# Tuning a two-helix minibinder against a ubiquitin ligase-like protein

The starting design was a 64-residue minibinder that laid two helices against a mostly helical patch on its target, a G2/M phase-specific E3 ubiquitin-protein ligase-like protein from Malacalcyonacea, possibly a single domain of it.

Target sequence: MEVDRIFTPDFSEDGCRRREREELVIMHWRDYLQECEANCFANVSEPLVSLPMIMIFATGLEEEPPLGFHDKPTICIWEDVRPKSNTCAHILYLPLHNDKDDLSYEEFQEMMNDEILNSPTFGGP

Starting binder sequence: NLSSAEQRARLRSFVDALKAALPSNPEGQKEIRALVKEYLKAQREGRPEYYEEVLRRLEARRRR

In silico complex, binder last:
């Protein structure tokens, strides 16, 4: 299951500082997908975010439909947001780091875990 | 450079080796999670040899 291939990042123009920052966020996203998958392989318990949970958070579906998505899911990378989604439009919003500091992978991971695990679908009681 | 599929296969193999070398109790699971996190950090930093180093250390511990 290649969650990385399902989403198309909405990148700014090549050759600008914003584009470089966006590419770093996408690198973090890809690393996050790998870590979540590895933890599933290892049967690691709490907190556990799985690839199907990420798909539900971003699209409302556990997996890509048999015929694919009618409109391909996209990733928008915005300043001053926490991870969130518009599941009707299949848009995943990821945080862009501020102008002066790069977002670390650990900070990215913490935000992703927090938002997914506390979302209405997964936040429990 | 490894393709996405090759990276996933190596990651799966690494996790399988950790599960074989570490206990299946909460302490072993915590160690597996930490080692996975370090593996991905090393991969991101271009240090692919971390995988082999970790396996050698785990093998040495098992022989003690």
């Amino acid at each position: 299951m290649e969650v990385d291939r399902i989403f198309t990042p909405d990148f700014s123009e090549d050759g600008c500082r914003r584009r470089e920052r966006e590419e770093l966020v996408i690198m973090h996203w890809r690393d996050y997908l790998q870590e979540c998958e590895a933890n599933c392989f290892a049967n690691v318990s709490e907190p556990l975010v799985s690839l199907p949970m990420i798909m539900i958070f971003a699209t409302g579906l556990e997996e890509e439909p048999p015929l694919g998505f009618h409109d391909k899911p996209t990733i928008c990378i915005w300043e001053d947001v926490r991870p969130k989604s518009n599941t009707c439009a299949h848009i995943l919003y990821l945080p862009l780091h501020n102008d002066k500091d790069d977002l670390s992978y650990e900070e990215f991971q913490e935000m992703m875990n927090d938002e997914i695990l506390n979302s209405p679908t997964f936040g429990g009681p | 450079n490894l393709s996405s599929a090759e990276q996933r296969a190596r990651l799966r193999s690494f996790v399988d080796a950790l599960k074989a070398a570490l206990p299946s109790n909460p302490e072993g699971q915590k160690e597996i999670r930490a080692l996975v996190k370090e593996y991905l950090k090393a991969q991101r930093e271009g240090r692919p040899e971390y995988y082999e180093e970790v396996l050698r250390r785990l093998e040495a511990r098992r022989r003690r």

On binder helix 1, Arg8 formed salt bridges with target Glu2 and Glu37, while Leu11, Arg12 and Val15 lay along target Gln34, Ala38 and Phe41. On helix 2, Val36 and Leu40 rested against target Ala38, Gln34 and Glu35, and Lys37 and Arg44 paired with target Glu35 and Asp31. All structures and binding effects here were computed, and none was tested experimentally.

Each design was made from, and compared with, the best design so far. Mutations always refer to the binder.

## 1. Positions 8 and 37

Mutating arginine 8 to glutamate and lysine 37 to glutamate gave a large predicted loss. No reliable binding pose emerged. Both original side chains had paired with target glutamates, so reversing their charges probably replaced attraction with repulsion.

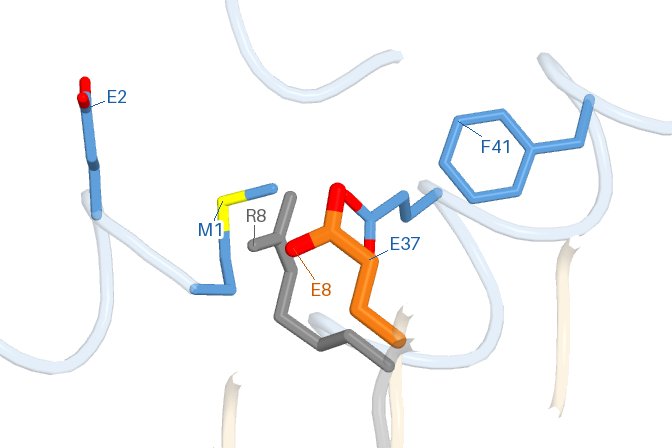
Arginine 8 to glutamate near target Glu2 and Glu37, with the old side chain gray, the new one orange and target residues blue. These views use one predicted model apiece and draw its polar contacts as dashes; only those that persist from model to model count as bonds in the text.

## 2. Positions 33 and 36

With arginine 33 to proline and valine 36 to isoleucine, the design outperformed the start in silico and became the best so far. Pro33 kept contact with target Val44 but lost arginine's hydrogen bond to the Glu46 backbone. Ile36 reached target Asn39 as well as Ala38, and binder Ile32 now met Val44. Better packing may have outweighed lost hydrogen bonds, though neither mutation was tested alone.

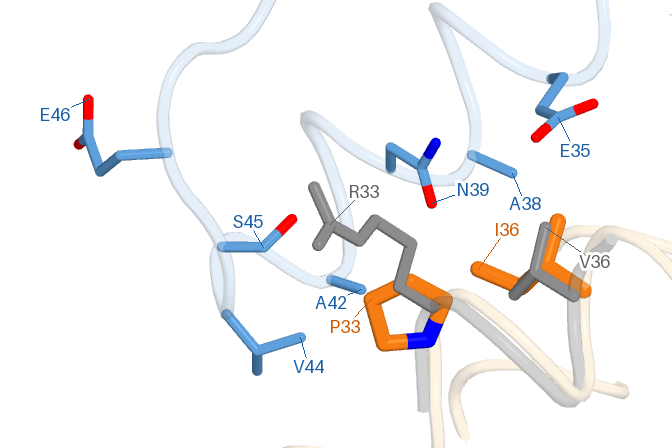
Arginine 33 to proline and valine 36 to isoleucine, near target Ala38, Asn39 and Val44.

## 3. Position 36

Isoleucine 36 to phenylalanine scored far below design 2. The model found no convincing pose. Isoleucine had sat against target Ala38 and Asn39, where a rigid aromatic ring was probably too bulky.

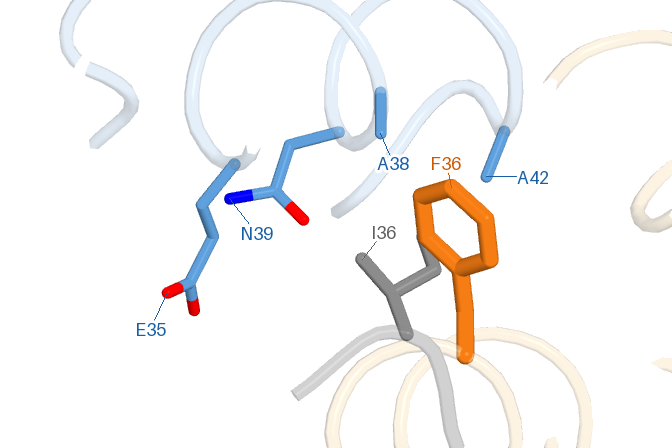
Isoleucine 36 to phenylalanine, beside target Ala38 and Asn39.

## 4. Positions 12 and 16

Arginine 12 to tryptophan and aspartate 16 to isoleucine left predicted affinity about unchanged, so design 2 was kept. Both positions still touched target Phe41, and Trp12 also reached Glu37. Extra hydrophobic surface evidently did not guarantee a gain.

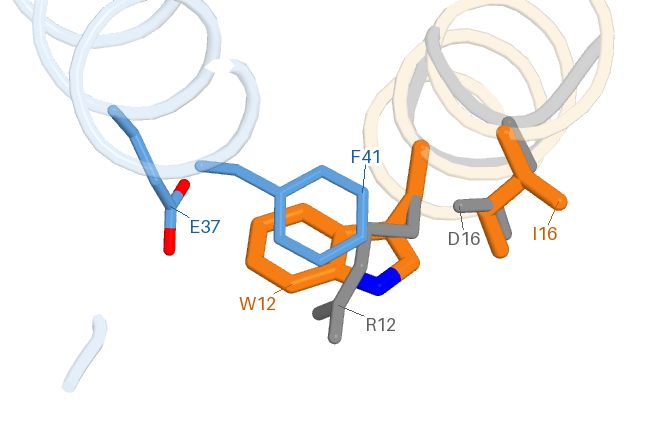
Arginine 12 to tryptophan and aspartate 16 to isoleucine, with target Glu37 and Phe41.

## 5. Position 16

Aspartate 16 to glutamine produced a predicted gain and was carried forward. Glutamine lay against target Phe41, as aspartate had, and the distant backbone of binder Ala5 gained a hydrogen bond to target Glu2. Shedding a negative charge near an acidic target may have helped, but the contacts offered no clear explanation.

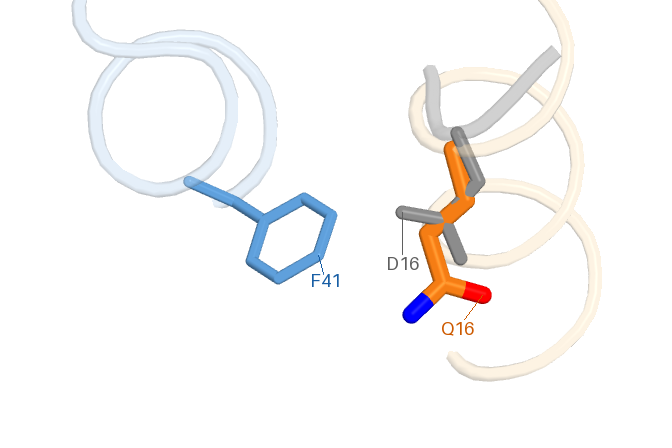
Aspartate 16 to glutamine, next to target Phe41.

## 6. Positions 16 and 33

The design with glutamine 16 to glutamate and proline 33 to glutamine underperformed design 5 in silico. Gln33 still touched target Val44, but the charged Glu16 lost steady contact with Phe41. Binder Ala5 and Arg8 also lost hydrogen bonds to the target's N-terminus. A new salt bridge from binder Arg12 to target Glu37 apparently did not compensate.

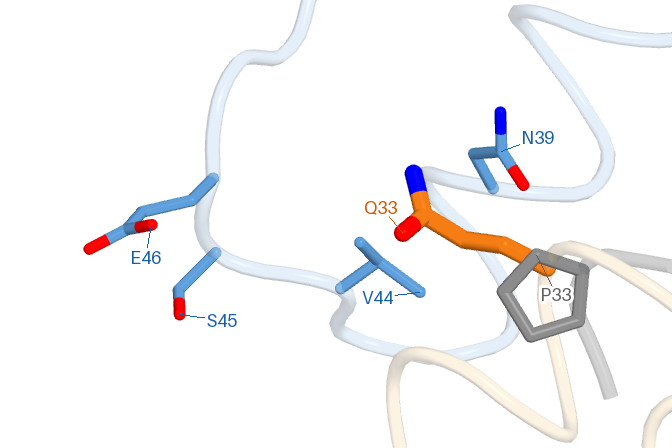
Proline 33 to glutamine, near target Val44, Ser45 and Glu46.

## 7. Positions 8 and 43

Predicted affinity was lower after arginine 8 to lysine and glutamine 43 to leucine. Lysine kept the salt bridge to target Glu37 but lost arginine's contacts with Met1 and Glu2, perhaps through its shorter reach. Leucine could not replace glutamine's hydrogen bond to target Gln34. Either mutation could have been responsible.

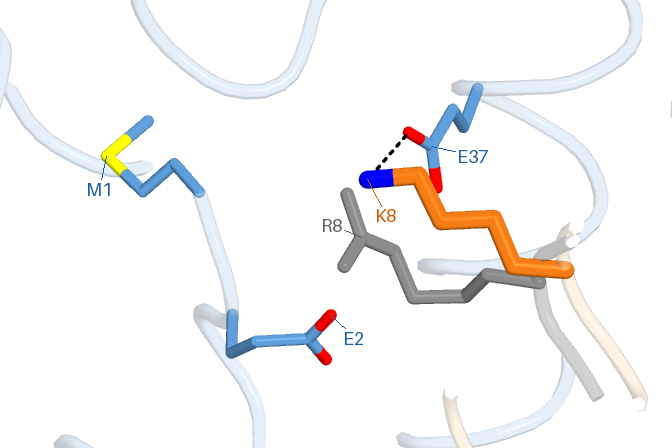
Arginine 8 to lysine, with target Met1, Glu2 and Glu37.

## 8. Positions 12 and 32

Arginine 12 to phenylalanine, combined with isoleucine 32 to valine, scored below design 5. The positions kept their respective target partners, Phe41 and Val44, so the direct contacts explained little. Elsewhere, binder Gln16 left Phe41, and hydrogen bonds to the target's N-terminus disappeared.

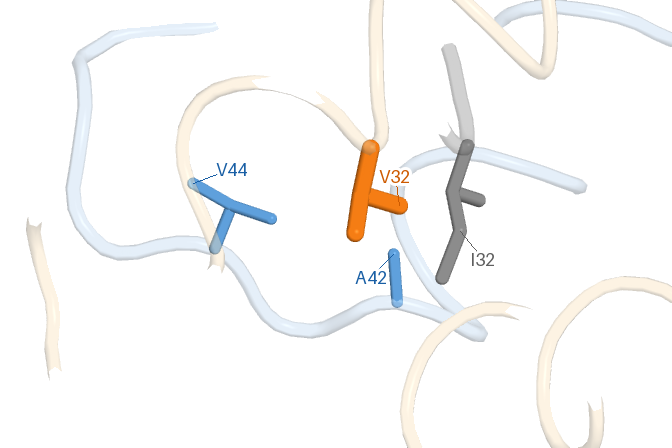
Isoleucine 32 to valine, beside target Ala42 and Val44.

## 9. Positions 12 and 43

Arginine 12 to leucine and glutamine 43 to arginine raised predicted affinity, making this the best design so far. Leu12 covered target Ala38 as well as Phe41, a nonpolar patch suited to its side chain. Arg43 kept the hydrogen bond to target Gln34 and added a salt bridge to Asp31. Binder Ser4 also gained hydrogen bonds to target Asp4 and Gln34. Both mutations plausibly contributed.

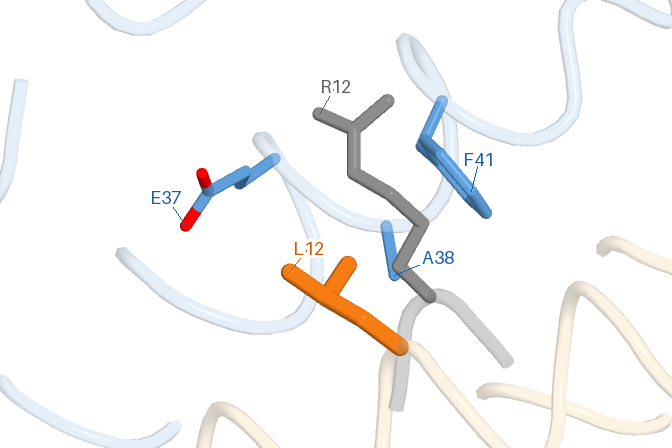
Arginine 12 to leucine, with target Glu37, Ala38 and Phe41.

## 10. Position 11

Leucine 11 to asparagine caused a large predicted loss. Leucine had packed against target Gln34 and Ala38, whereas asparagine offered only a hydrogen bond to Gln34. Binder Ser4 lost its hydrogen bonds too. A polar contact seemed a poor substitute for hydrophobic packing here.

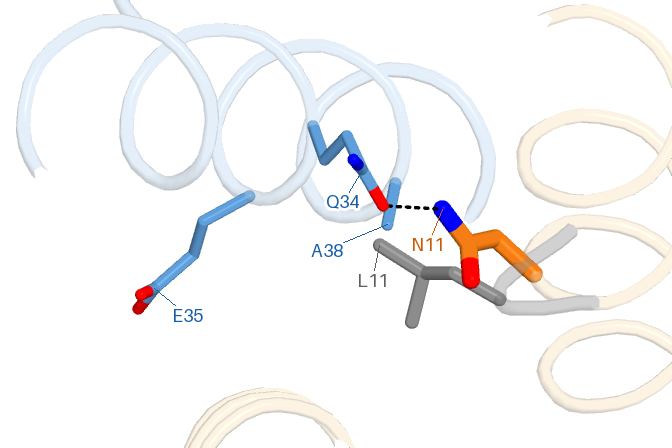
Leucine 11 to asparagine, near target Gln34 and Ala38.

## 11. Positions 4 and 40

With serine 4 to leucine and leucine 40 to glutamate, the design scored far below design 9. It had no dependable pose. Leucine lacked the hydroxyl that had bonded to target Asp4, and glutamate put a negative charge where Leu40 had touched target Glu35. Both were plausible causes.

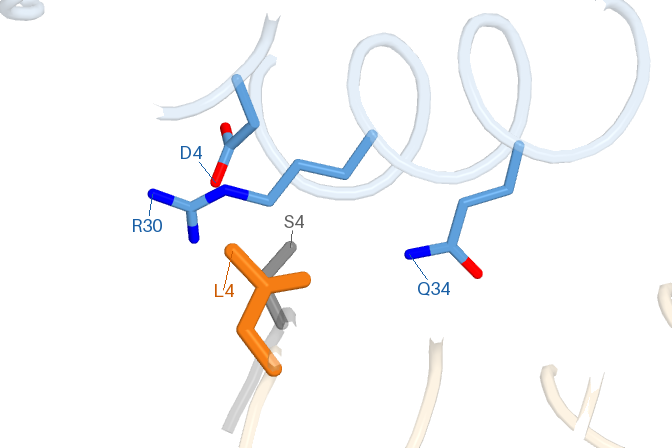
Serine 4 to leucine, laid onto the earlier design's pose near target Asp4, Arg30 and Gln34.

## 12. Positions 12 and 40

Leucine 12 to phenylalanine and leucine 40 to phenylalanine underperformed in silico. Phe12 kept target Phe41 but traded Ala38 for Glu37, while Phe40 spread beyond Glu35 to Asp31 and Gln34. Binder Arg8 lost its packing against target Glu2 and Gln34, suggesting that the larger rings disturbed the fit nearby.

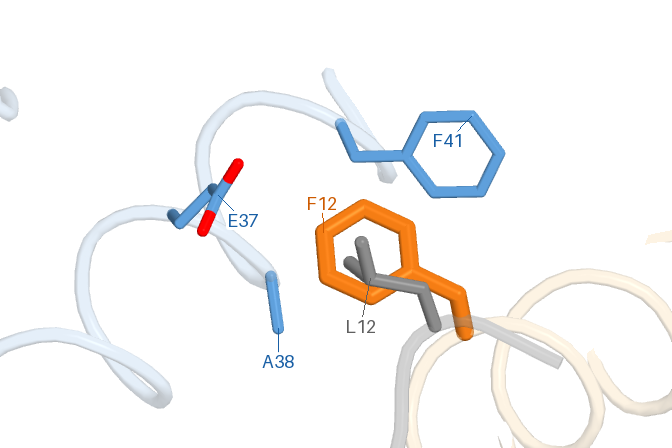
Leucine 12 to phenylalanine, with target Glu37, Ala38 and Phe41.

## 13. Positions 4 and 43

A predicted loss followed serine 4 to alanine and arginine 43 to glutamine. Ala4 only grazed target Asp4, and Gln43 only brushed Asp31 and Gln34. The hydrogen bonds and salt bridge at these positions were gone, which probably accounted for the decline.

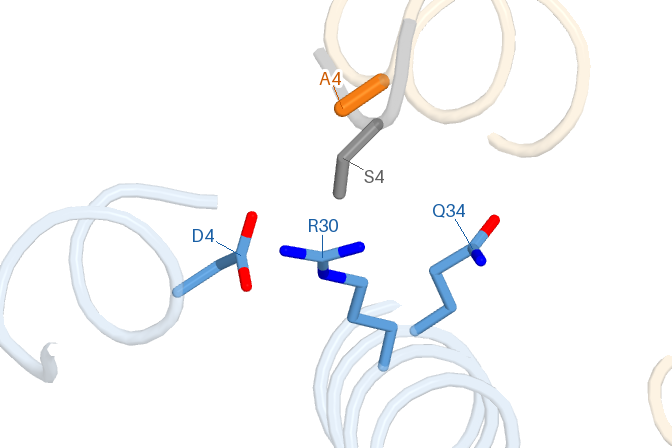
Serine 4 to alanine, near target Asp4, Arg30 and Gln34.

## 14. Positions 8 and 36

Predicted affinity was far lower with arginine 8 to leucine and isoleucine 36 to glutamate. The binder could not be placed with confidence. Leu8 could not form the salt bridge to target Glu37, and Glu36 brought a charge into the packing site at Ala38, probably close enough to repel Glu35.

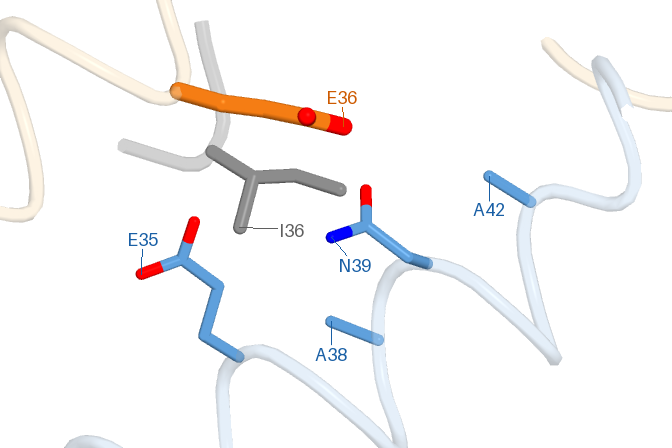
Isoleucine 36 to glutamate, laid onto the earlier design's pose beside target Glu35, Ala38 and Asn39.

## 15. Position 11

Leucine 11 to proline scored far below design 9. Proline lost leucine's contacts with target Gln34 and Ala38, and the binder shifted its pose. As with asparagine, the missing packing probably mattered, and proline may also have distorted helix 1.

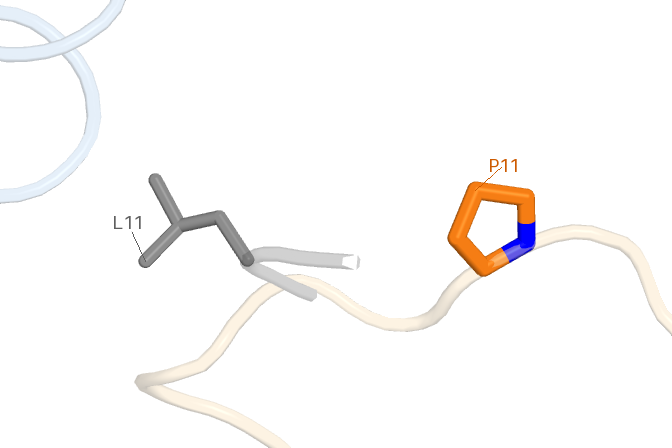
Leucine 11 to proline, with the old binder laid onto the new pose and no target residue close enough to draw.

## 16. Position 5

Alanine 5 to glutamate made no appreciable difference in silico and was not kept. Alanine had only skimmed target Glu2, and glutamate placed a like charge near it. Water may have screened the repulsion at this edge of the interface.

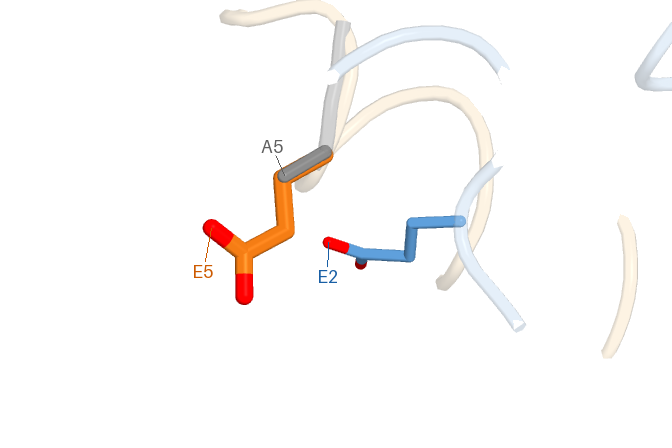
Alanine 5 to glutamate, near target Glu2.

## What the target wants from a binder

Design 9 was the best overall, with a confidently modeled interface and predicted affinity far above the start. It carried Leu12, Gln16, Pro33, Ile36 and Arg43.

Final binder sequence: NLSSAEQRARLLSFVQALKAALPSNPEGQKEIPALIKEYLKARREGRPEYYEEVLRRLEARRRR

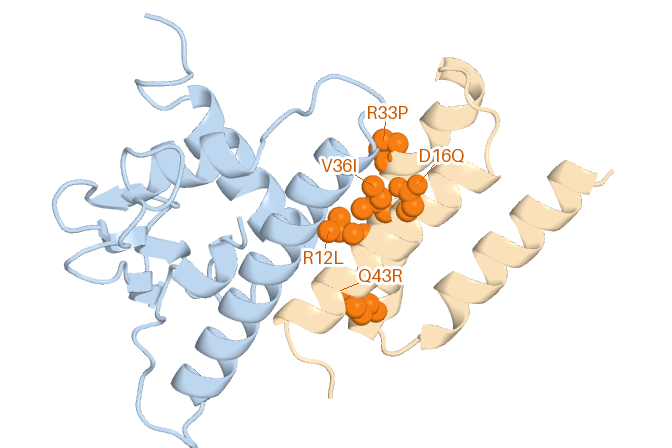
The final complex, with the target pale blue, the binder pale orange and side chains that differ from the start as orange spheres.

The predictions favored medium-sized aliphatic side chains at the center. Binder Leu11, Leu12, Val15, Ile32, Ile36 and Leu40 covered the target surface from Gln34 to Val44, around Ala38 and Phe41. The evidence was clearest for Leu11 and Ile36, where single mutations caused large predicted losses. Neutral Gln16 was preferred to aspartate beside Phe41.

Around that center, the predictions favored positive charges and hydrogen-bond donors. Binder Arg8 paired with target Glu37, Lys37 with Glu35, Arg43 with Asp31, and Arg44 with Asp31 and Glu106, while Ser4 bonded to Asp4. Support for these choices came from modeled contacts and paired mutations, so their individual contributions remained uncertain.

The predictions argued against asparagine or proline at binder position 11 and an aromatic ring at 36. Less directly, they disfavored phenylalanine at 12 or 40 and glutamate at 8, 16, 36, 37 or 40, although glutamate was tolerated at the peripheral position 5.